# A minibinder at the surface of a RES domain-containing protein

The surface this binder covers is built from short helices, strands and loops, with aliphatic and aromatic side chains lying among polar and charged ones. It belongs to a RES domain-containing protein from the Bacteroidota/Chlorobiota group.

Target sequence: MKRARRNTGASLVFGLLIERMTVYRLTKAAYADTAFRGSRGRGRWHEQGIPMVYAADQPATALLETLVHTGRADLVATDYVLFRIKLDEDAHVLTVPDESLPSNWQAWPWPASTQQIGTFWHEQHRSVALSVPSAVVPMQRNMLLNIQHPQFTALTIDGPTPSPVDTRLATDSPSL

Starting minibinder, 63 residues: MDDEEELEELLKKYRKAGNPKFEKFMKKYEEKAKKSPEGRETFKALLKVFLKFAKDEEEEKKQ

Folding the sequences together gives this model.
């Protein structure tokens, strides 16, 4: 089955359509120089101690992920920067399809099920990237990046670019 | 098919695919599956993900 990626040109490898794609990481400006060292804590898709980098397939998804984590007041009070991570045709990407998701994958607190899926994938070094659904925007995808995978240093990372947040995200009353 | 039968069928497919590193990792979580319904659900999810990756690799070889 051929798989098409958005954003870039395409080449044919072993009958597969392989395309370049871009994913996005939003971080506080104060942490821009460590944005790709991986979290030392736990997340939805990794256990404590697994150095995982989270990115989103859209800048808006990255913003919404950040909003849920930090809250509206902190979001508008903090300077953010955006990174663009380009996965070329040689980058291996695997996907967790919706039909393979555990029933509690969106739970809070983050469930052991999704944490162990991401940890398992990371420890096996099967790909540099893993596409997973966003619990915040389920119609969209996040991308997990394994900074310990051999292909990671070959990814093109553009940025940081200042990414100001509209202050209306902090208001409780919608404007007309 | 009930949950125990589905788990047994998934285990058969996993072992037939034969990844020793994956088997060692999955053996760690098999014990959790015996202790709780949440552990069982987690183990089934890991097996489904492994089988999906293995199936995709096989389809790539056919091309």
């Amino acid at each position: 089955m051929k798989r098409a990626r958005r954003n870039t040109g395409a080449s044919l490898v072993f009958g597969l359509l392989i395309e370049r794609m871009t994913v996005y990481r939003l971080t506080k400006a104060a942490y821009a120089d460590t944005a790709f060292r991986g979290s030392r804590g736990r997340g939805r898709w990794h256990e404590q101690g697994i150095p995982m980098v989270y990115a989103a397939d859209q800048p808006a998804t990255a913003l919404l992920e950040t909003l849920v984590h930090t809250g509206r007041a902190d979001l508008v009070a903090t300077d953010y920067v955006l990174f663009r991570i380009k996965l070329d045709e040689d980058a291996h990407v695997l996907t967790v399809p919706d039909e393979s998701l555990p029933s509690n994958w969106q739970a809070w607190p983050w469930p052991a099920s999704t944490q162990q899926i991401g940890t398992f994938w990371h420890e096996q070094h099967r790909s540099v990237a893993l596409s997973v659904p966003s619990a915040v925007v389920p119609m969209q995808r996040n991308m997990l990046l394994n900074i310990q995978h051999p292909q990671f240093t070959a990814l093109t990372i553009d940025g940081p670019t200042p990414s100001p947040v509209d202050t209306r995200l902090a208001t409780d009353s919608p404007s007309l | 098919m009930d949950d125990e039968e589905e788990l047994e069928e998934l285990l058969k497919k996993y072992r037939k695919a034969g990844n020793p590193k994956f088997e060692k990792f999955m053996k760690k979580y098999e014990e959790k599956a015996k202790k709780s319904p949440e552990g069982r659900e987690t183990f089934k999810a890991l097996l489904k993900v492994f089988l999906k990756f293995a199936k995709d690799e096989e389809e790539e070889k056919k091309q």

The binder's second helix rests Phe22 and Phe25 on target Phe120, and Tyr29 on target Gln116. Its third helix runs from target Pro102 and Ser113 across Ile117 to Leu94 and Arg126. Every structure and effect on binding described here is computed, and none is measured.

## The edges of the interface

The first mutant, Lys52→His, leaves predicted binding about the same. Histidine keeps the contact with target Pro97 and adds a hydrogen bond to the backbone of target Thr95, so an extra bond need not bring a net benefit. The starting sequence remains the best design so far, and only mutants that improve on the best are carried forward.

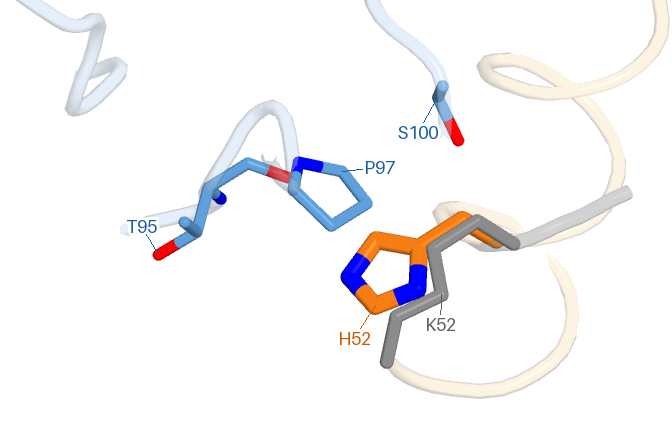
Lys52→His near target Thr95, Pro97 and Ser100, with the old side chain gray, the new one orange and target residues blue. Only one of the repeated predictions is pictured each time, with dashes for its possible hydrogen bonds; the description keeps to bonds found in a majority of the models.

Phe22→Met with Glu60→Asp makes little difference to computed binding. The flexible methionine still lies against target Phe120 and also reaches Gln124, while binder position 60 has no lasting contact with either acid in place.

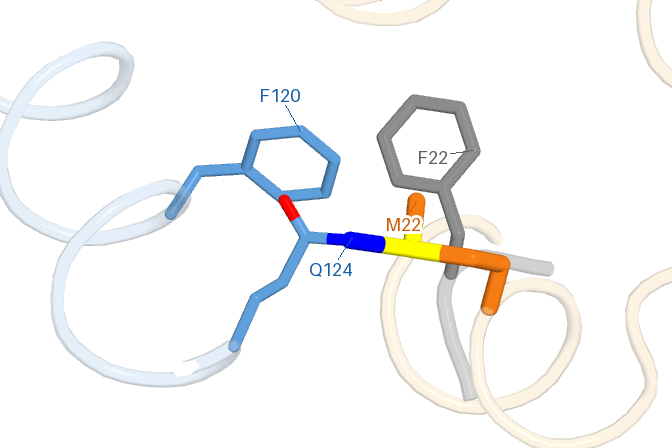
Phe22→Met beside target Phe120 and Gln124.

## The third helix along the target

Ala45→Gly with Gln63→Asn is predicted to diminish binding. Binder Ala45 sits against target Pro102, whereas the terminal Gln63 has no stable partner. The mutant cannot be placed reliably on the target. Glycine may loosen the helix and remove a small nonpolar contact, though the two mutations are not separated.

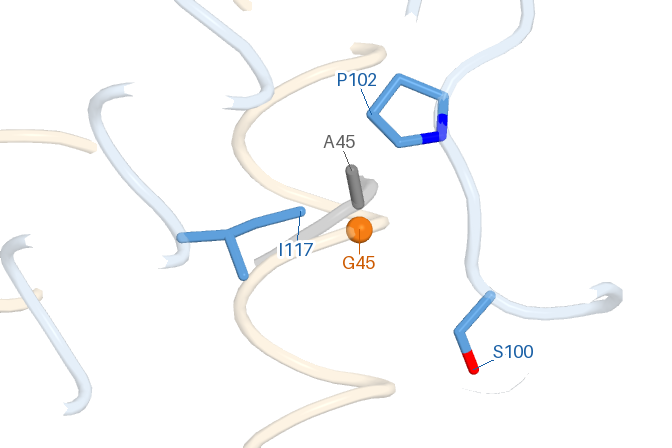
Ala45→Gly near target Ser100, Pro102 and Ile117.

Ala45→Val alone gives a predicted loss, and again the binder's placement is uncertain. Valine is bulkier than alanine and less suited to a helix, and either property could matter so close to target Pro102.

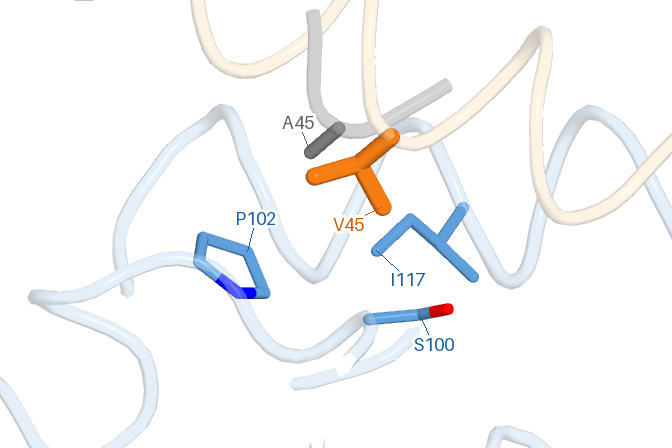
Ala45→Val with target Ser100, Pro102 and Ile117.

With Glu41→Val, computed binding goes down sharply. The glutamate only grazes target Pro102 and Ser103, and the mutant has no dependable bound arrangement, so the contacts do not explain the size of the loss. Valine's branching near the backbone may disturb the helix.

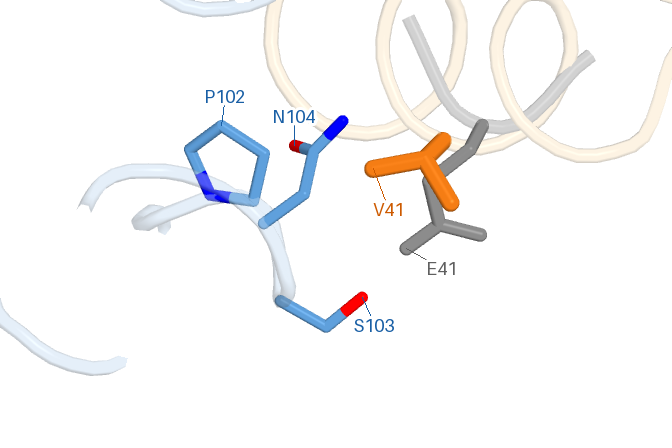
Glu41→Val near target Pro102, Ser103 and Asn104.

Leu46→Ile is predicted to be roughly neutral. Leucine touches target Ile117 and Phe120, while isoleucine keeps only Phe120. New contacts from binder Met26 to target Phe120 and from binder Val49 to target Val96 may compensate.

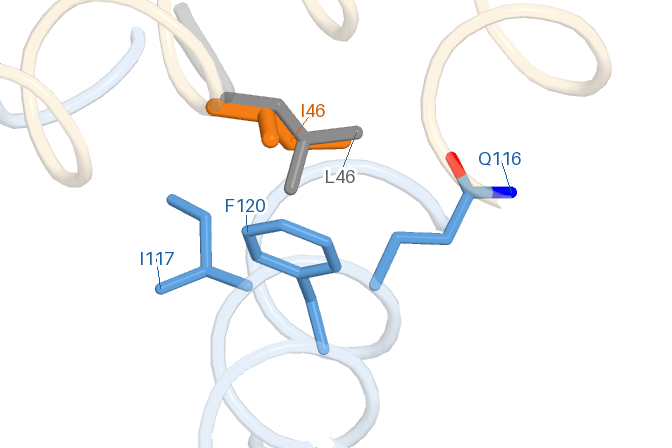
Leu46→Ile among target Gln116, Ile117 and Phe120.

Glu60→Val leaves computed binding essentially unchanged. Near the end of the third helix, neither side chain engages the target consistently.

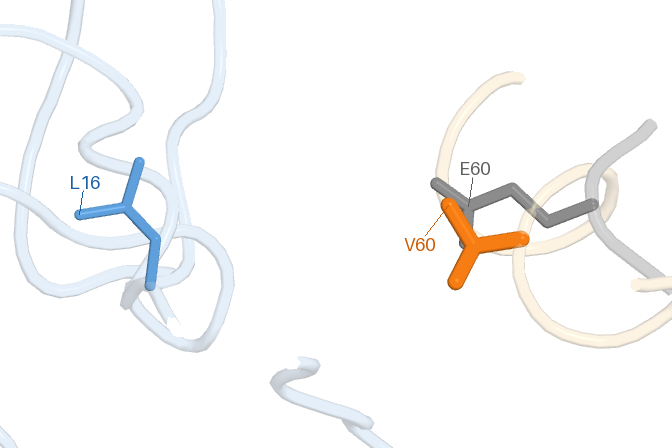
Glu60→Val with target Leu16.

Leu46→Met with Lys48→Asp brings no clear predicted change. Methionine stays on target Phe120 and trades Ile117 for Gln116, while aspartate turns a simple contact with target Ser100 into a hydrogen bond. Binder Lys52 also bonds to that serine, and binder Val49 and Phe50 reach target Val96 and Trp121, respectively. A busier interface is not necessarily a better one.

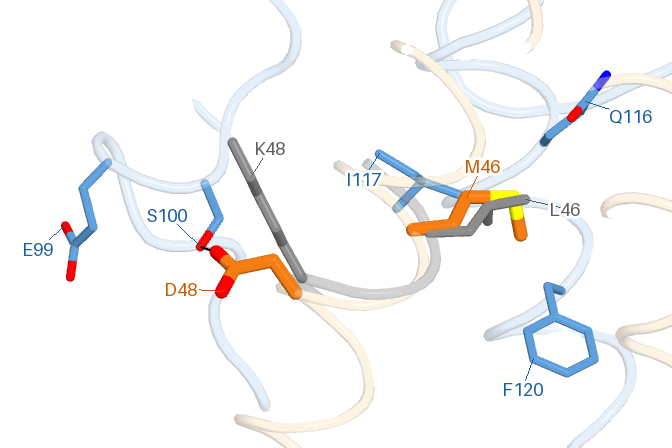
Leu46→Met and Lys48→Asp with target Glu99, Ser100, Gln116, Ile117 and Phe120.

## Around the target helix bearing Gln116 and Phe120

Tyr29→His is predicted to improve binding. Tyrosine simply leans on target Gln116, whereas histidine keeps that contact and adds a hydrogen bond. Its ring nitrogens can donate or accept such bonds, which plausibly suits the glutamine's amide. This mutant becomes the best design so far.

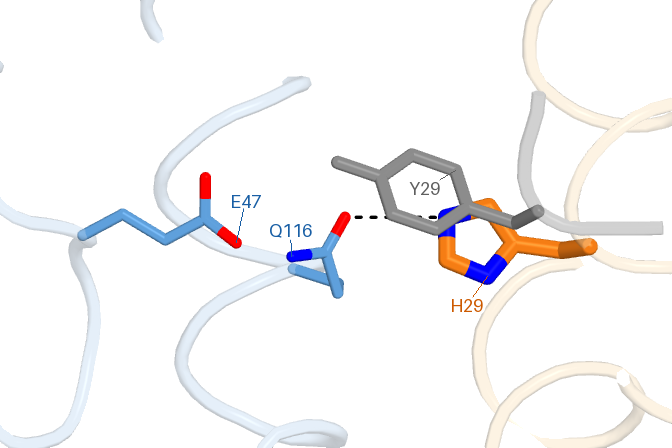
Tyr29→His near target Gln116 and Glu47.

Adding Phe22→Asp and Phe53→Trp produces a large predicted gain. Binder Asp22 stays against target Phe120 and forms a salt bridge with target Arg126. Binder Trp53 retains the phenylalanine's contacts with target Leu94, Trp121, Arg126 and Leu130, extends to Ile117 and hydrogen-bonds to the Thr95 backbone. Tryptophan offers both a broader ring and an NH donor that phenylalanine lacks.

Binder Ala45 meanwhile eases away from target Pro102. Both mutations make chemical sense, but neither can be credited alone. They join His29 in the best design so far.

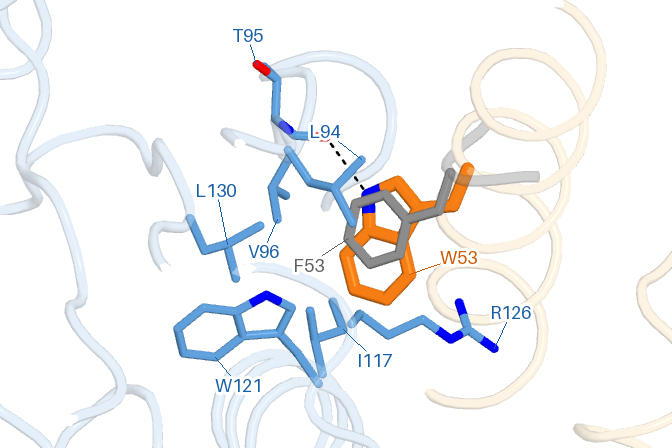
Phe53→Trp among target Leu94, Thr95, Ile117, Trp121, Arg126 and Leu130.

After Lys44→Met, computed binding holds level. Neither residue at this third-helix position keeps hold of the target, and a new contact between binder Glu41 and target Pro102 brings no evident benefit.

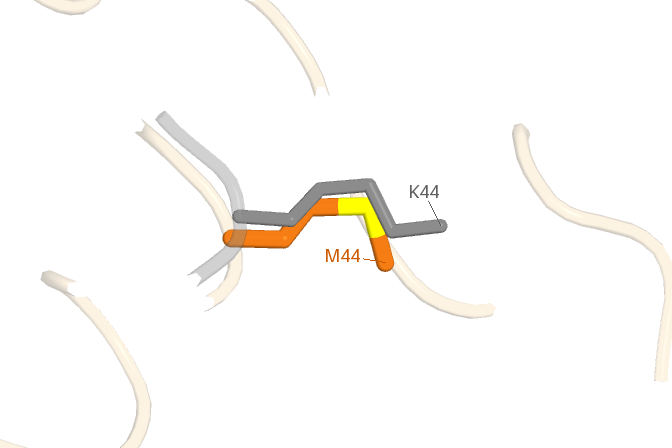
Lys44→Met, with no target residue close enough to draw.

Phe25→Ile is predicted to impair binding. Both side chains touch target Phe120, and binder Ala45 even regains target Pro102. The difference may lie in the quality of the fit, with a flat aromatic ring matching the target's ring better than a branched chain does.

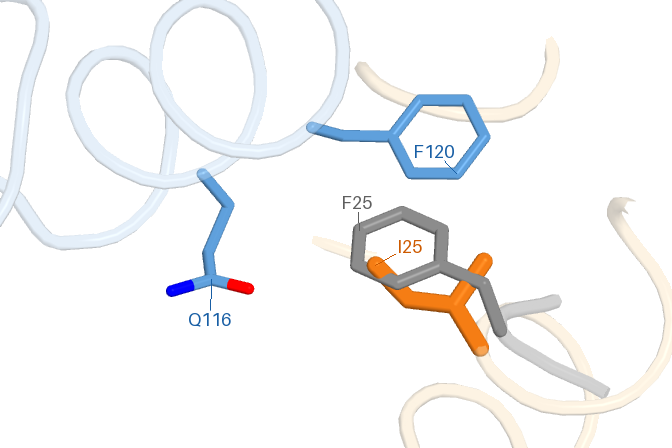
Phe25→Ile beside target Phe120 and Gln116.

His29→Asn with Ala45→Leu causes a large predicted loss. The shorter asparagine gives up the hydrogen bond and scarcely reaches target Gln116. Leucine presses on target Ser100, Pro102, Ser113 and Ile117, which alanine only brushes. The lost bond, crowding at binder position 45, or both could be responsible.

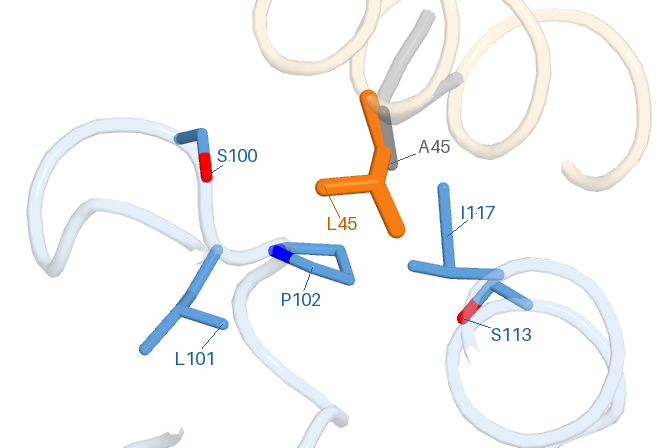
Ala45→Leu among target Ser100, Leu101, Pro102, Ser113 and Ile117.

Computed binding goes down with Asp22→Phe and Phe25→Lys. The restored Phe22 touches target Gln124 in place of Phe120, and the salt bridge to target Arg126 disappears. Binder Lys25 stays on target Phe120 and pairs with Glu123. The whole binder shifts, its Glu41 hydrogen-bonding to target Ser103 and its Ala45 meeting Pro102. These additions apparently cannot replace the aspartate, the aromatic ring at position 25, or both.

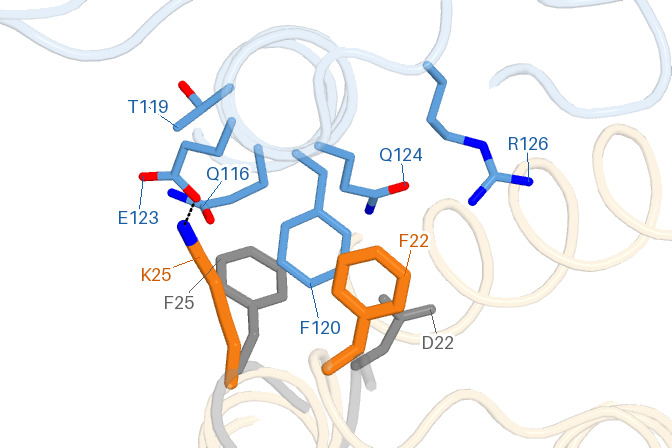
Asp22→Phe and Phe25→Lys near target Phe120, Glu123, Gln124 and Arg126.

## From target Pro102 across to the binder's second helix

Glu41→Leu has little effect on predicted binding. Leucine settles against target Pro102 and Asn104, where glutamate only skims the proline. Binder Ala45 also meets that proline, and binder Met26 and Leu46 reach target Phe120. Since leucine removes the charge too, the earlier valine result more likely reflects shape or helix preference, although the surrounding design differs.

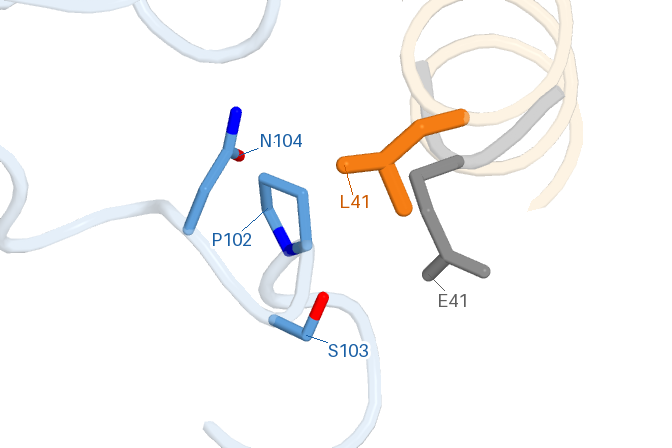
Glu41→Leu near target Pro102, Ser103 and Asn104.

Lys28→Ser with Leu46→Lys is predicted to diminish binding greatly. Binder position 28 has no regular target partner before or after. Lys46 keeps leucine's contact with target Ile117 and hydrogen-bonds to Gln116, but binder His29 and Thr42 both lose that glutamine. A charge in this largely nonpolar spot is a plausible cause, though serine could also weaken the second helix.

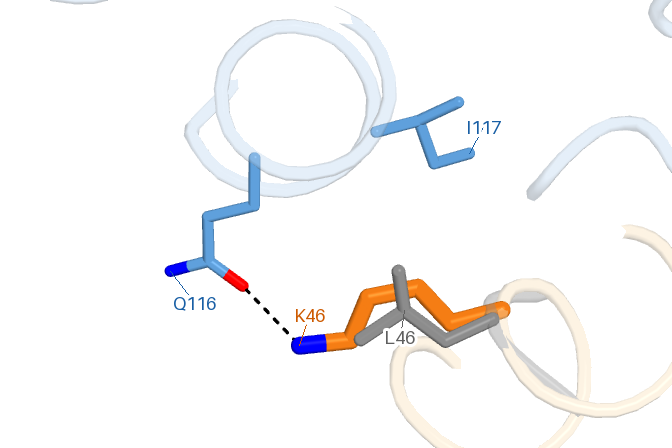
Leu46→Lys beside target Gln116 and Ile117.

With Thr42→Trp and Phe50→Trp, computed binding falls steeply. Binder Trp42 touches target Ala112, Ser113 and Gln116 but lacks threonine's hydrogen bond to the Ser113 backbone, while binder Trp50 remains on target Phe120. Despite new nonpolar contacts elsewhere, binder His29 loses target Gln116 and binder Lys48 loses target Ser100. Either bulky ring might be pushing its neighbors out of position.

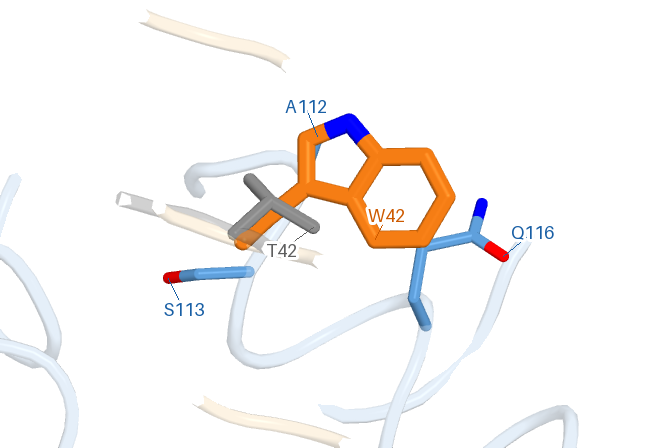
Thr42→Trp near target Ala112, Ser113 and Gln116.

Glu23→Asp is predicted to boost binding. This second-helix position adjoins binder Asp22, but neither acid makes a persistent contact with the target, so the contacts leave the gain unexplained. The mutation is kept.

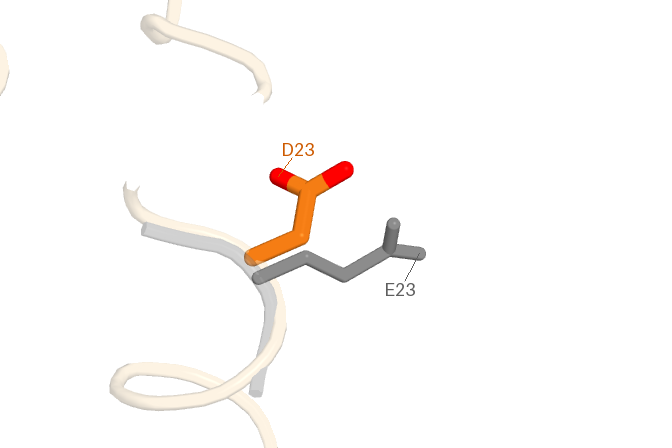
Glu23→Asp, with no target residue near enough to show.

## The whole interface

This last mutant is the best design overall. It carries Phe22→Asp, Glu23→Asp, Tyr29→His and Phe53→Trp, with a large predicted gain over the start and a confidently modelled interface.

Final sequence: MDDEEELEELLKKYRKAGNPKDDKFMKKHEEKAKKSPEGRETFKALLKVFLKWAKDEEEEKKQ

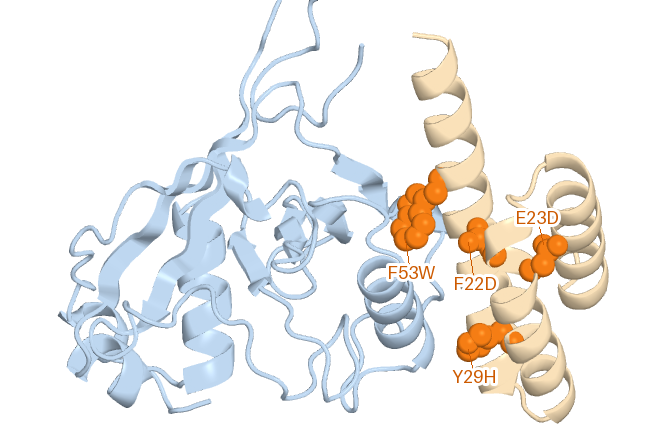
The final complex, with the target pale blue, the binder pale orange and the side chains that differ from the start as orange spheres.

The predictions favor a nonpolar center on the binder: an aromatic Phe25 against target Phe120, with Phe50 on the same ring, Val49 against target Val96 and Ile117, and leucine or a similar uncharged chain at position 46. They also favor, as a pair, Trp53 reaching target Leu94, Trp121 and the Thr95 backbone, and Asp22 bonding to target Gln124 and Arg126.

Around that center, the favored design has His29 hydrogen-bonded to target Gln116, Thr42 against target Ser113, and Glu57 paired with target Arg126. Aspartate is preferred to glutamate at binder position 23 for no visible reason, and alanine remains the safest choice at 45. Binder positions 44, 48, 52 and 60 tolerate the substitutions tried.

The predictions argue against valine at binder positions 41 and 45 and isoleucine at 25. From paired mutations only, they also caution against glycine or leucine at 45, lysine at 25 or 46, asparagine at 29, and tryptophan at 42 and 50.